Changing a minibinder against a Gordonia malaquae BACON domain-containing protein

The target was a BACON domain-containing protein from Gordonia malaquae, possibly just one domain of it. Its site consisted mostly of beta strands, with neighbouring loops.

Target sequence: MQAPHATDLEDLGLQVSHDVESPWVTTVTATNYVDESITVTWSTQEDFAWIQFSISETPRVEIYRDQVESLQFSRDPNGSLQIHISTRWPDTSGSTRITLDNRVIIRDSVTQSN

Starting 63-residue minibinder: MEENIIELSMKYDAGEGVIDFYFVEDNEDYFVLYIKLDGGIKFKIKIYEDVKIKIKVEEEEEE

Backbone model:
């Protein structure tokens, strides 16, 4: 899986942690000013990603993805956080796009082709 | 933007392979939606109460 380095995440102002016993497992948390949070946990060894959307610390959506090809974080000039997770199988592709701005927006797509 | 937007979309080829999805029976506080493709379950989404979700499913044209 292609994943950001810790320094790139810290440059984006994100809270980054690693599991003590599994340092290839990284967790990133971002919260907007209305207390909506996105937590992404991923493993570069097992190629999975776990996404949790919470409002005021109450979970609302959890998404699990395996076969993650890439995981990307970016921030536009207005400060909105963009998260893109892509997955690929021989006949299937998936994309999860998360925007953390005034409100959390999650768009997930799966395409199967022959 | 005053509401959260959670959209799930799926596009599949009706003449090839199989895409199934179904709700796994809910627990007291949430539903589990998973998407089954050839080779097993690929996506698993847990949805708690008080979340509005839009689901779009598109079938590609047969040839």
């Amino acid at each position: 899986m292609q994943a950001p380095h810790a320094t790139d995440l810290e440059d984006l102002g994100l809270q980054v942690s690693h599991d003590v016993e599994s340092p290839w497992v990284t967790t990133v948390t971002a919260t907007n000013y209305v207390d909506e949070s996105i937590t992404v946990t991923w493993s570069t060894q097992e190629d999975f990603a776990w996404i949790q959307f919470s409002i005021s610390e109450t979970p609302r959506v959890e998404i699990y993805r395996d076969q993650v090809e890439s995981l990307q974080f970016s921030r536009d000039p207005n400060g909105s956080l963009q998260i893109h997770i892509s997955t690929r199988w021989p006949d299937t592709s998936g994309s999860t796009r998360i925007t953390l701005d005034n409100r959390v927006i999650i768009r997930d797509s799966v395409t199967q082709s022959n | 933007m005053e509401e959260n937007i959670i959209e799930l979309s799926m596009k599949y080829d009706a003449g090839e392979g199989v895409i199934d999805f179904y709700f796994v029976e809910d627990n007291e506080d949430y539903f589990v939606l998973y998407i089954k493709l050839d080779g097993g379950i690929k996506f698993k989404i847990k949805i708690y109460e008080d979340v509005k979700i839009k689901i779009k499913v598109e079938e590609e044209e047969e040839e």

All structures and shifts in binding described here were computed, and none was measured. In the starting model, binder strand 1 paired backbone to backbone with target Ile106 through Gln112, and strand 4 with target Arg60 through Tyr64. Each step modified the parent sequence, meaning the best design so far. Every change was in the binder.

Step 1 was Glu3→Leu + Tyr48→Ile. Loop residue Glu3 grazed target Arg103, while Tyr48 on strand 4 lay against target Pro59, Arg60 and Glu62, hydrogen bonding to the latter two. With these changes, the target was predicted to find the binder a looser partner. No reliable pose emerged. Losing the tyrosine's ring and hydroxyl was a plausible cause, though neither change was tested alone.

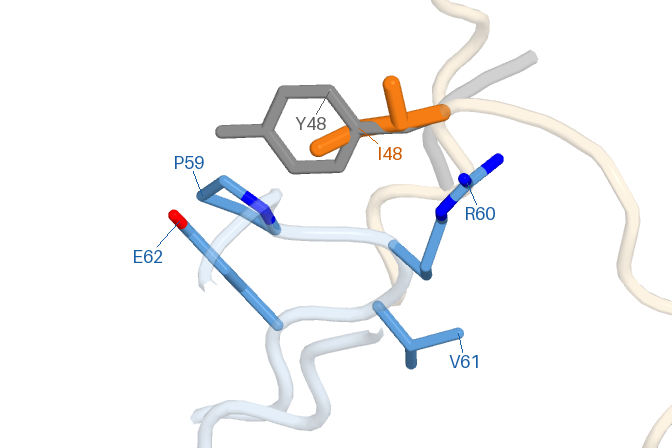
Tyr48→Ile, with the old side chain gray, the new one orange, and target Pro59, Arg60, Val61 and Glu62 blue. Dashes in these pictures mark polar contacts in a single prediction; a bond that most other predictions lack is treated as absent in the text.

Step 2 was Asn4→Met + Tyr12→Leu. Asn4, just before strand 1, touched target Phe53 and hydrogen bonded to target Glu36 and the Val104 backbone. Tyr12 on strand 1 only brushed target Gln112. In this variant, modelled recognition was poorer than in the parent sequence. The binder could not be placed with confidence, perhaps because methionine cannot reproduce an amide's hydrogen bonds.

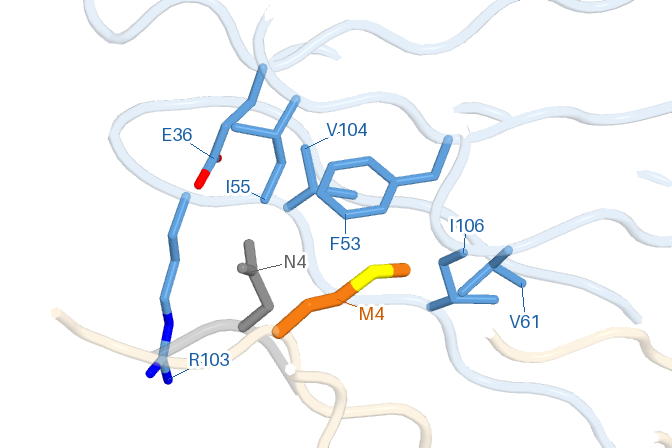
Asn4→Met among target Glu36, Phe53, Arg103 and Val104.

Step 3 was Ile19→Leu + Leu37→Tyr. Ile19 on strand 2 rested on target Gln112, and Leu37 on strand 3 on target Thr92. The mutant was expected to bind more avidly, and it became the parent sequence. Both new side chains reached target Trp89, and Tyr37 also met target Pro90 and hydrogen bonded to its backbone. Strand pairing extended to binder Lys42 and target Asp66. Covering the tryptophan loop probably helped, though the credit could not be divided.

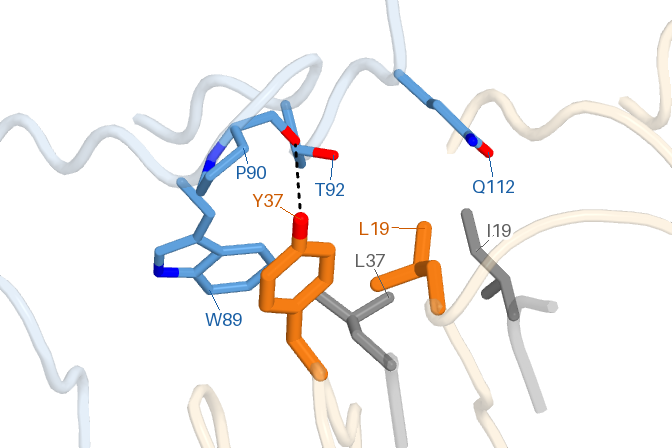
Leu37→Tyr + Ile19→Leu near target Trp89, Pro90, Thr92 and Gln112, with the old binder laid onto the new pose.

Step 4 was Glu16→Ser + Lys42→Ile. Loop residue Glu16 had no lasting contact, while Lys42 on strand 4 touched target Trp89 and formed a salt bridge and backbone bond with target Asp66. The target was predicted to find this a tighter partner, so both changes stayed. Ser16 hydrogen bonded to target Gln112, and Ile42 kept the backbone bond and tryptophan contact. The new hydrogen bond, or a greasier neighbour for the tryptophan, may have outweighed the lost salt bridge.

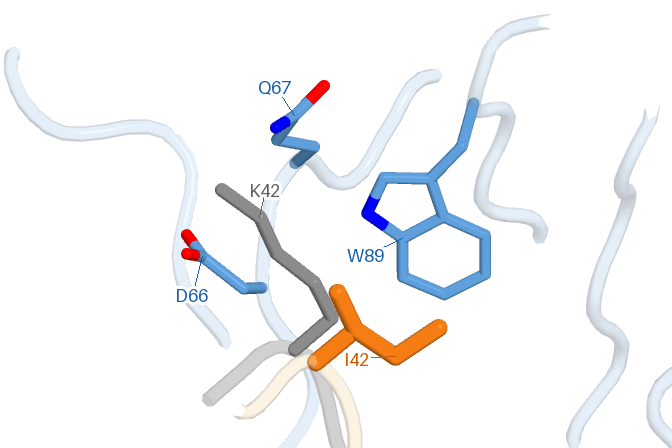
Lys42→Ile beside target Asp66, Gln67 and Trp89.

Step 5 was Tyr37→Asn + Lys44→Tyr. Tyr37 covered target Trp89, Pro90 and Thr92, and Lys44 on strand 4 paired with the backbone of target Tyr64. Computed recognition was about equal to that of the parent sequence, which was retained. Asn37 lost hold of the loop, while Tyr44 added packing against target Tyr64, so a loss and a gain may have cancelled.

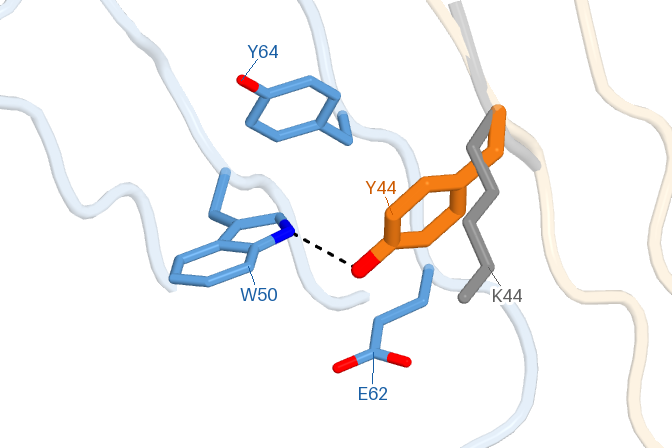
Lys44→Tyr with target Trp50, Glu62 and Tyr64.

Step 6 was Glu7→Asp + Lys11→Arg + Asp50→Glu. On strand 1, Glu7 formed a salt bridge with target Arg107 and Lys11 leaned on target Thr111. Loop residue Asp50 skimmed target Arg60. The mutant was expected to bind much as the parent sequence did, and was set aside. Asp7 and Arg11 reproduced the old contacts, as might be expected of swaps that conserve charge. Glu50 made a salt bridge with target Arg60, without evident net benefit.

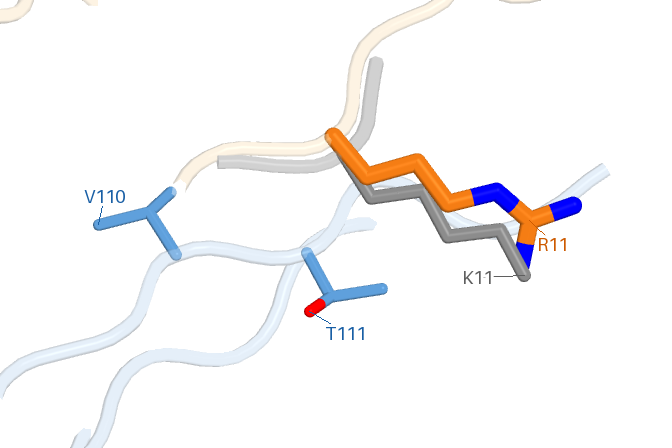
Lys11→Arg next to target Val110 and Thr111.

Step 7 was Glu3→Arg + Lys46→Leu. Glu3 lay at the fringe of target Arg103, and Lys46 on strand 4 paired with and rested against target Glu62. The prediction was that the target would find this a far looser partner. There was no trustworthy pose to inspect. Charge offered a possible explanation, since the changes put an arginine near an arginine and removed a lysine from beside a glutamate.

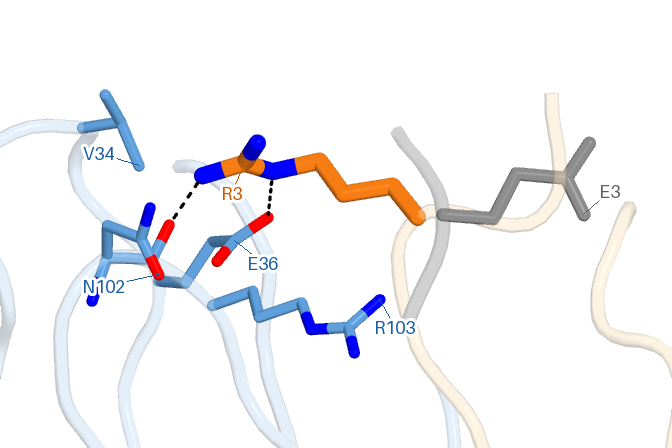
Glu3→Arg near target Val34, Glu36, Asn102 and Arg103.

Step 8 was Lys11→Asn + Ile45→Asp. Lys11 paired with target Val110 and Gln112 while touching Thr111, and Ile45 on strand 4 sat on target Val61 and Ile63. Predicted recognition was far poorer than in the parent sequence, and the binding geometry was uncertain. Forcing a carboxylate against hydrophobic side chains seemed the likelier culprit, although asparagine also suits strands poorly.

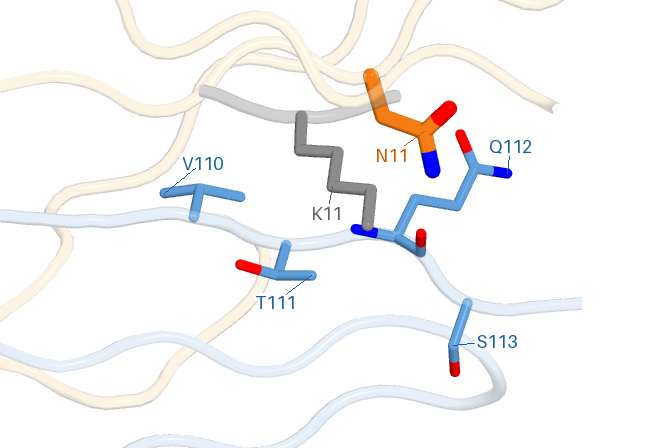
Lys11→Asn along target Val110 through Ser113, with the variant laid onto the earlier design's pose.

Step 9 was Val18→Thr + Lys44→Ala. Loop residue Val18 scarcely reached target Gln112, and Lys44 held target Tyr64 through the backbone alone. This mutant was expected to bind more avidly and was carried forward. Thr18 hydrogen bonded to target Gln112, and Ala44 preserved the pairing. Threonine may have helped by adding a hydroxyl within valine's shape, while the lysine side chain appeared dispensable.

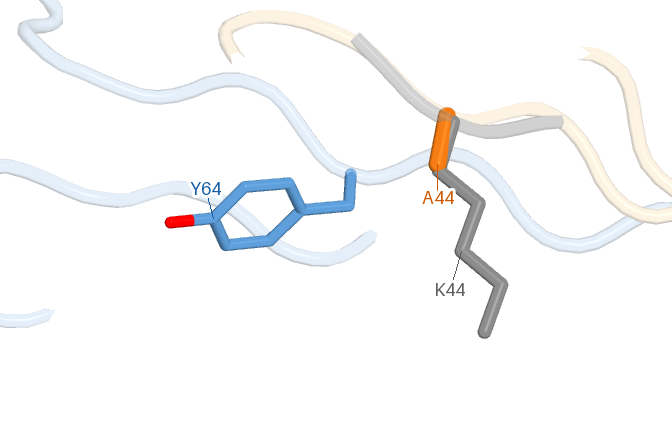
Lys44→Ala opposite target Tyr64.

Step 10 was Ser9→Thr + Val51→Ile + Glu60→Ile. Ser9 on strand 1 paired with target Asp108 and Val110, loop residue Val51 touched target Arg60 and Val61, and Glu60 on strand 5 grazed target Asn114. The target was predicted to find this an essentially unchanged partner, so the parent sequence stood. Thr9 and Ile51 repeated the old contacts, which probably explained the result, and Ile60 met target Gln112 to no apparent advantage.

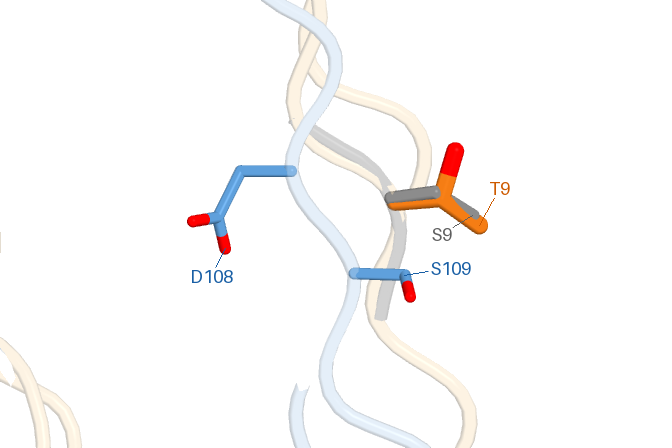
Ser9→Thr beside target Asp108 and Ser109.

Step 11 was Leu8→Phe + Asp13→Lys + Val51→Ile. On strand 1, Leu8 touched target Asp108 and Asp13 engaged target Gln112, while Val51 still lay on target Arg60 and Val61. Modelled recognition improved, making this the parent sequence. Phe8 spread across target Asp108, Ser109 and Val110, and Lys13 hydrogen bonded to target Asn114. Because Ile51 added no contacts and had appeared in a neutral step, the broader ring or the longer lysine probably mattered more.

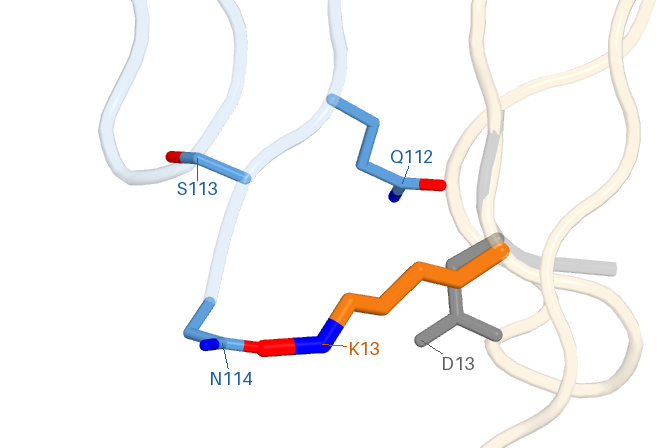
Asp13→Lys with target Gln112, Ser113 and Asn114.

Step 12 was Met10→Arg + Glu60→Ile. Met10 on strand 1 only brushed target Val110, and Glu60 had no stable contact. The mutant was expected to bind far less avidly than the parent sequence. Arg10 hydrogen bonded to target Gln112, but binder Lys13 lost its backbone bond there, and Phe8 and Tyr37 shed some packing. Since Ile60 had been tolerated earlier, suspicion fell on the arginine.

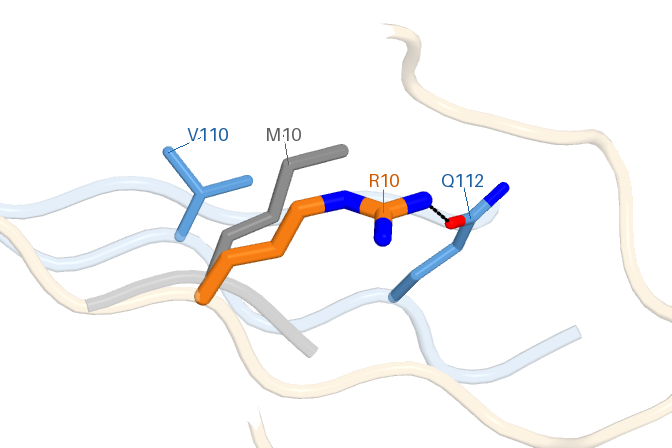
Met10→Arg near target Val110 and Gln112.

Step 13 was Met10→Arg + Ile45→Val + Asp50→Gly. Met10 skimmed target Val110, Ile45 spanned target Val61 and Ile63, and Asp50 had a salt bridge with target Arg60. By the model's estimate, the target would find this a much looser partner. Arg10 formed a salt bridge with target Asp108 but approached the positive charge of target Arg65. Val45 no longer reached target Val61, and Gly50 gave up its salt bridge, so any of the changes could have contributed.

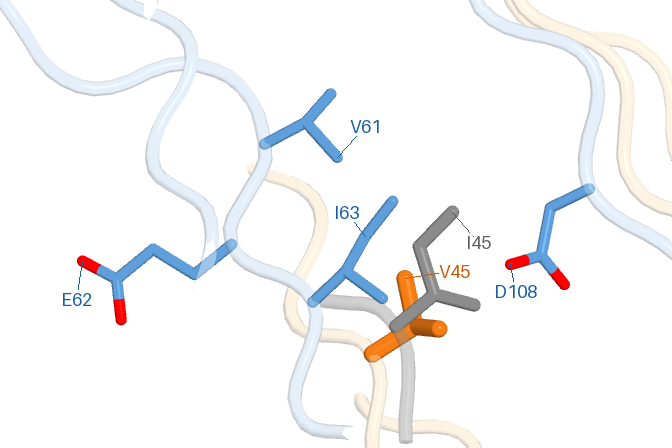
Ile45→Val among target Val61, Glu62, Ile63 and Asp108.

Step 14 was Ser9→Thr + Met10→Arg + Glu62→Asn. Ser9 paired with target Asp108 and Val110, Met10 made its marginal contact, and the binder's own Glu62, in the tail, touched nothing consistently. Computed recognition was far poorer than in the parent sequence. Thr9 kept the pairing and Arg10 hardly engaged the target, while binder Phe8 slipped off target Ser109 and Val110. Arginine had now accompanied large losses whatever it contacted, suggesting that it disturbed nearby packing.

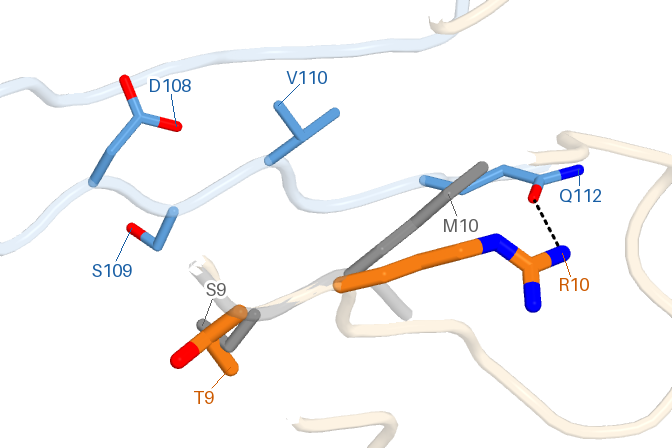
Ser9→Thr + Met10→Arg along target Asp108, Ser109, Val110 and Gln112.

Step 15 was Tyr12→Met + Ile42→Met + Tyr48→Thr. Tyr12 grazed target Gln112, Ile42 engaged target Asp66 and Trp89, and Tyr48 covered target Pro59 and Arg60. The mutant was expected to bind much less avidly than the parent sequence. Met42 shifted to target Val110, losing the backbone bond and the tryptophan, and Thr48 held target Arg60 but not Pro59. Weakening both ends of strand 4 was the likely cost.

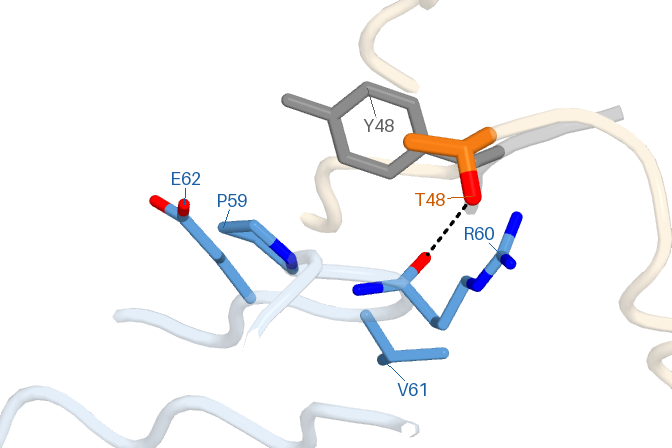
Tyr48→Thr beside target Pro59, Arg60, Val61 and Glu62.

Step 16 was Tyr12→Lys + Ile45→Val. Tyr12 lightly touched target Gln112, and Ile45 rested on target Val61 and Ile63. The target was predicted to find this a far looser partner. Lys12 stayed peripheral, binder Val45 and Ile6 both lost target Val61, and Phe8 covered less. The shorter valine may have left a gap, though the contacts could not reveal whether Tyr12 supported the binder's own fold.

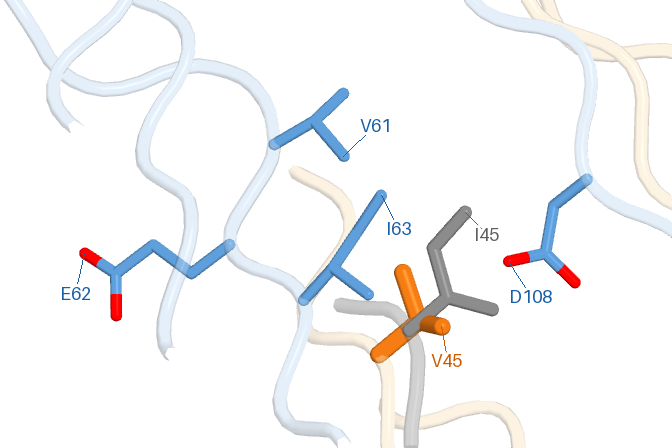
Ile45→Val facing target Val61, Glu62, Ile63 and Asp108.

The best design came from step 11 and was predicted to bind far better than the start. It carried Leu8→Phe + Asp13→Lys + Glu16→Ser + Val18→Thr + Ile19→Leu + Leu37→Tyr + Lys42→Ile + Lys44→Ala + Val51→Ile.

Final sequence: MEENIIEFSMKYKAGSGTLDFYFVEDNEDYFVLYIKYDGGIIFAIKIYEDIKIKIKVEEEEEE

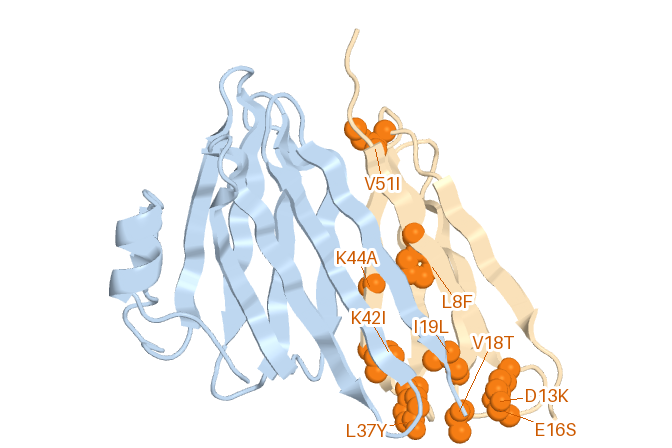
The whole final complex, with the target pale blue, the binder pale orange, and side chains that differ from the start as orange spheres.

For this target, the predictions favored backbone pairing through binder strands 1 and 4, backed by hydrophobic side chains. These included Ile6 against target Phe53 and Ile106, Phe8 and Phe43 against target Val110, Ile45 across target Val61 and Ile63, and Tyr48 on target Pro59. They also favored aromatic and aliphatic cover for target Trp89 from binder positions 37 and 42, small hydroxyl residues at 16 and 18 for target Gln112, and a long polar side chain at 13 for target Asn114. Binder positions 7, 9, 11 and 51 accepted conservative swaps, and 44 needed no more than alanine.

Since changes always came in groups, these preferences remained inferences. With that caution, the predictions argued against arginine at binder position 10, a shorter or charged residue at 45, and giving up the tyrosines at 12 and 48, the amide at 4 or the lysine at 46.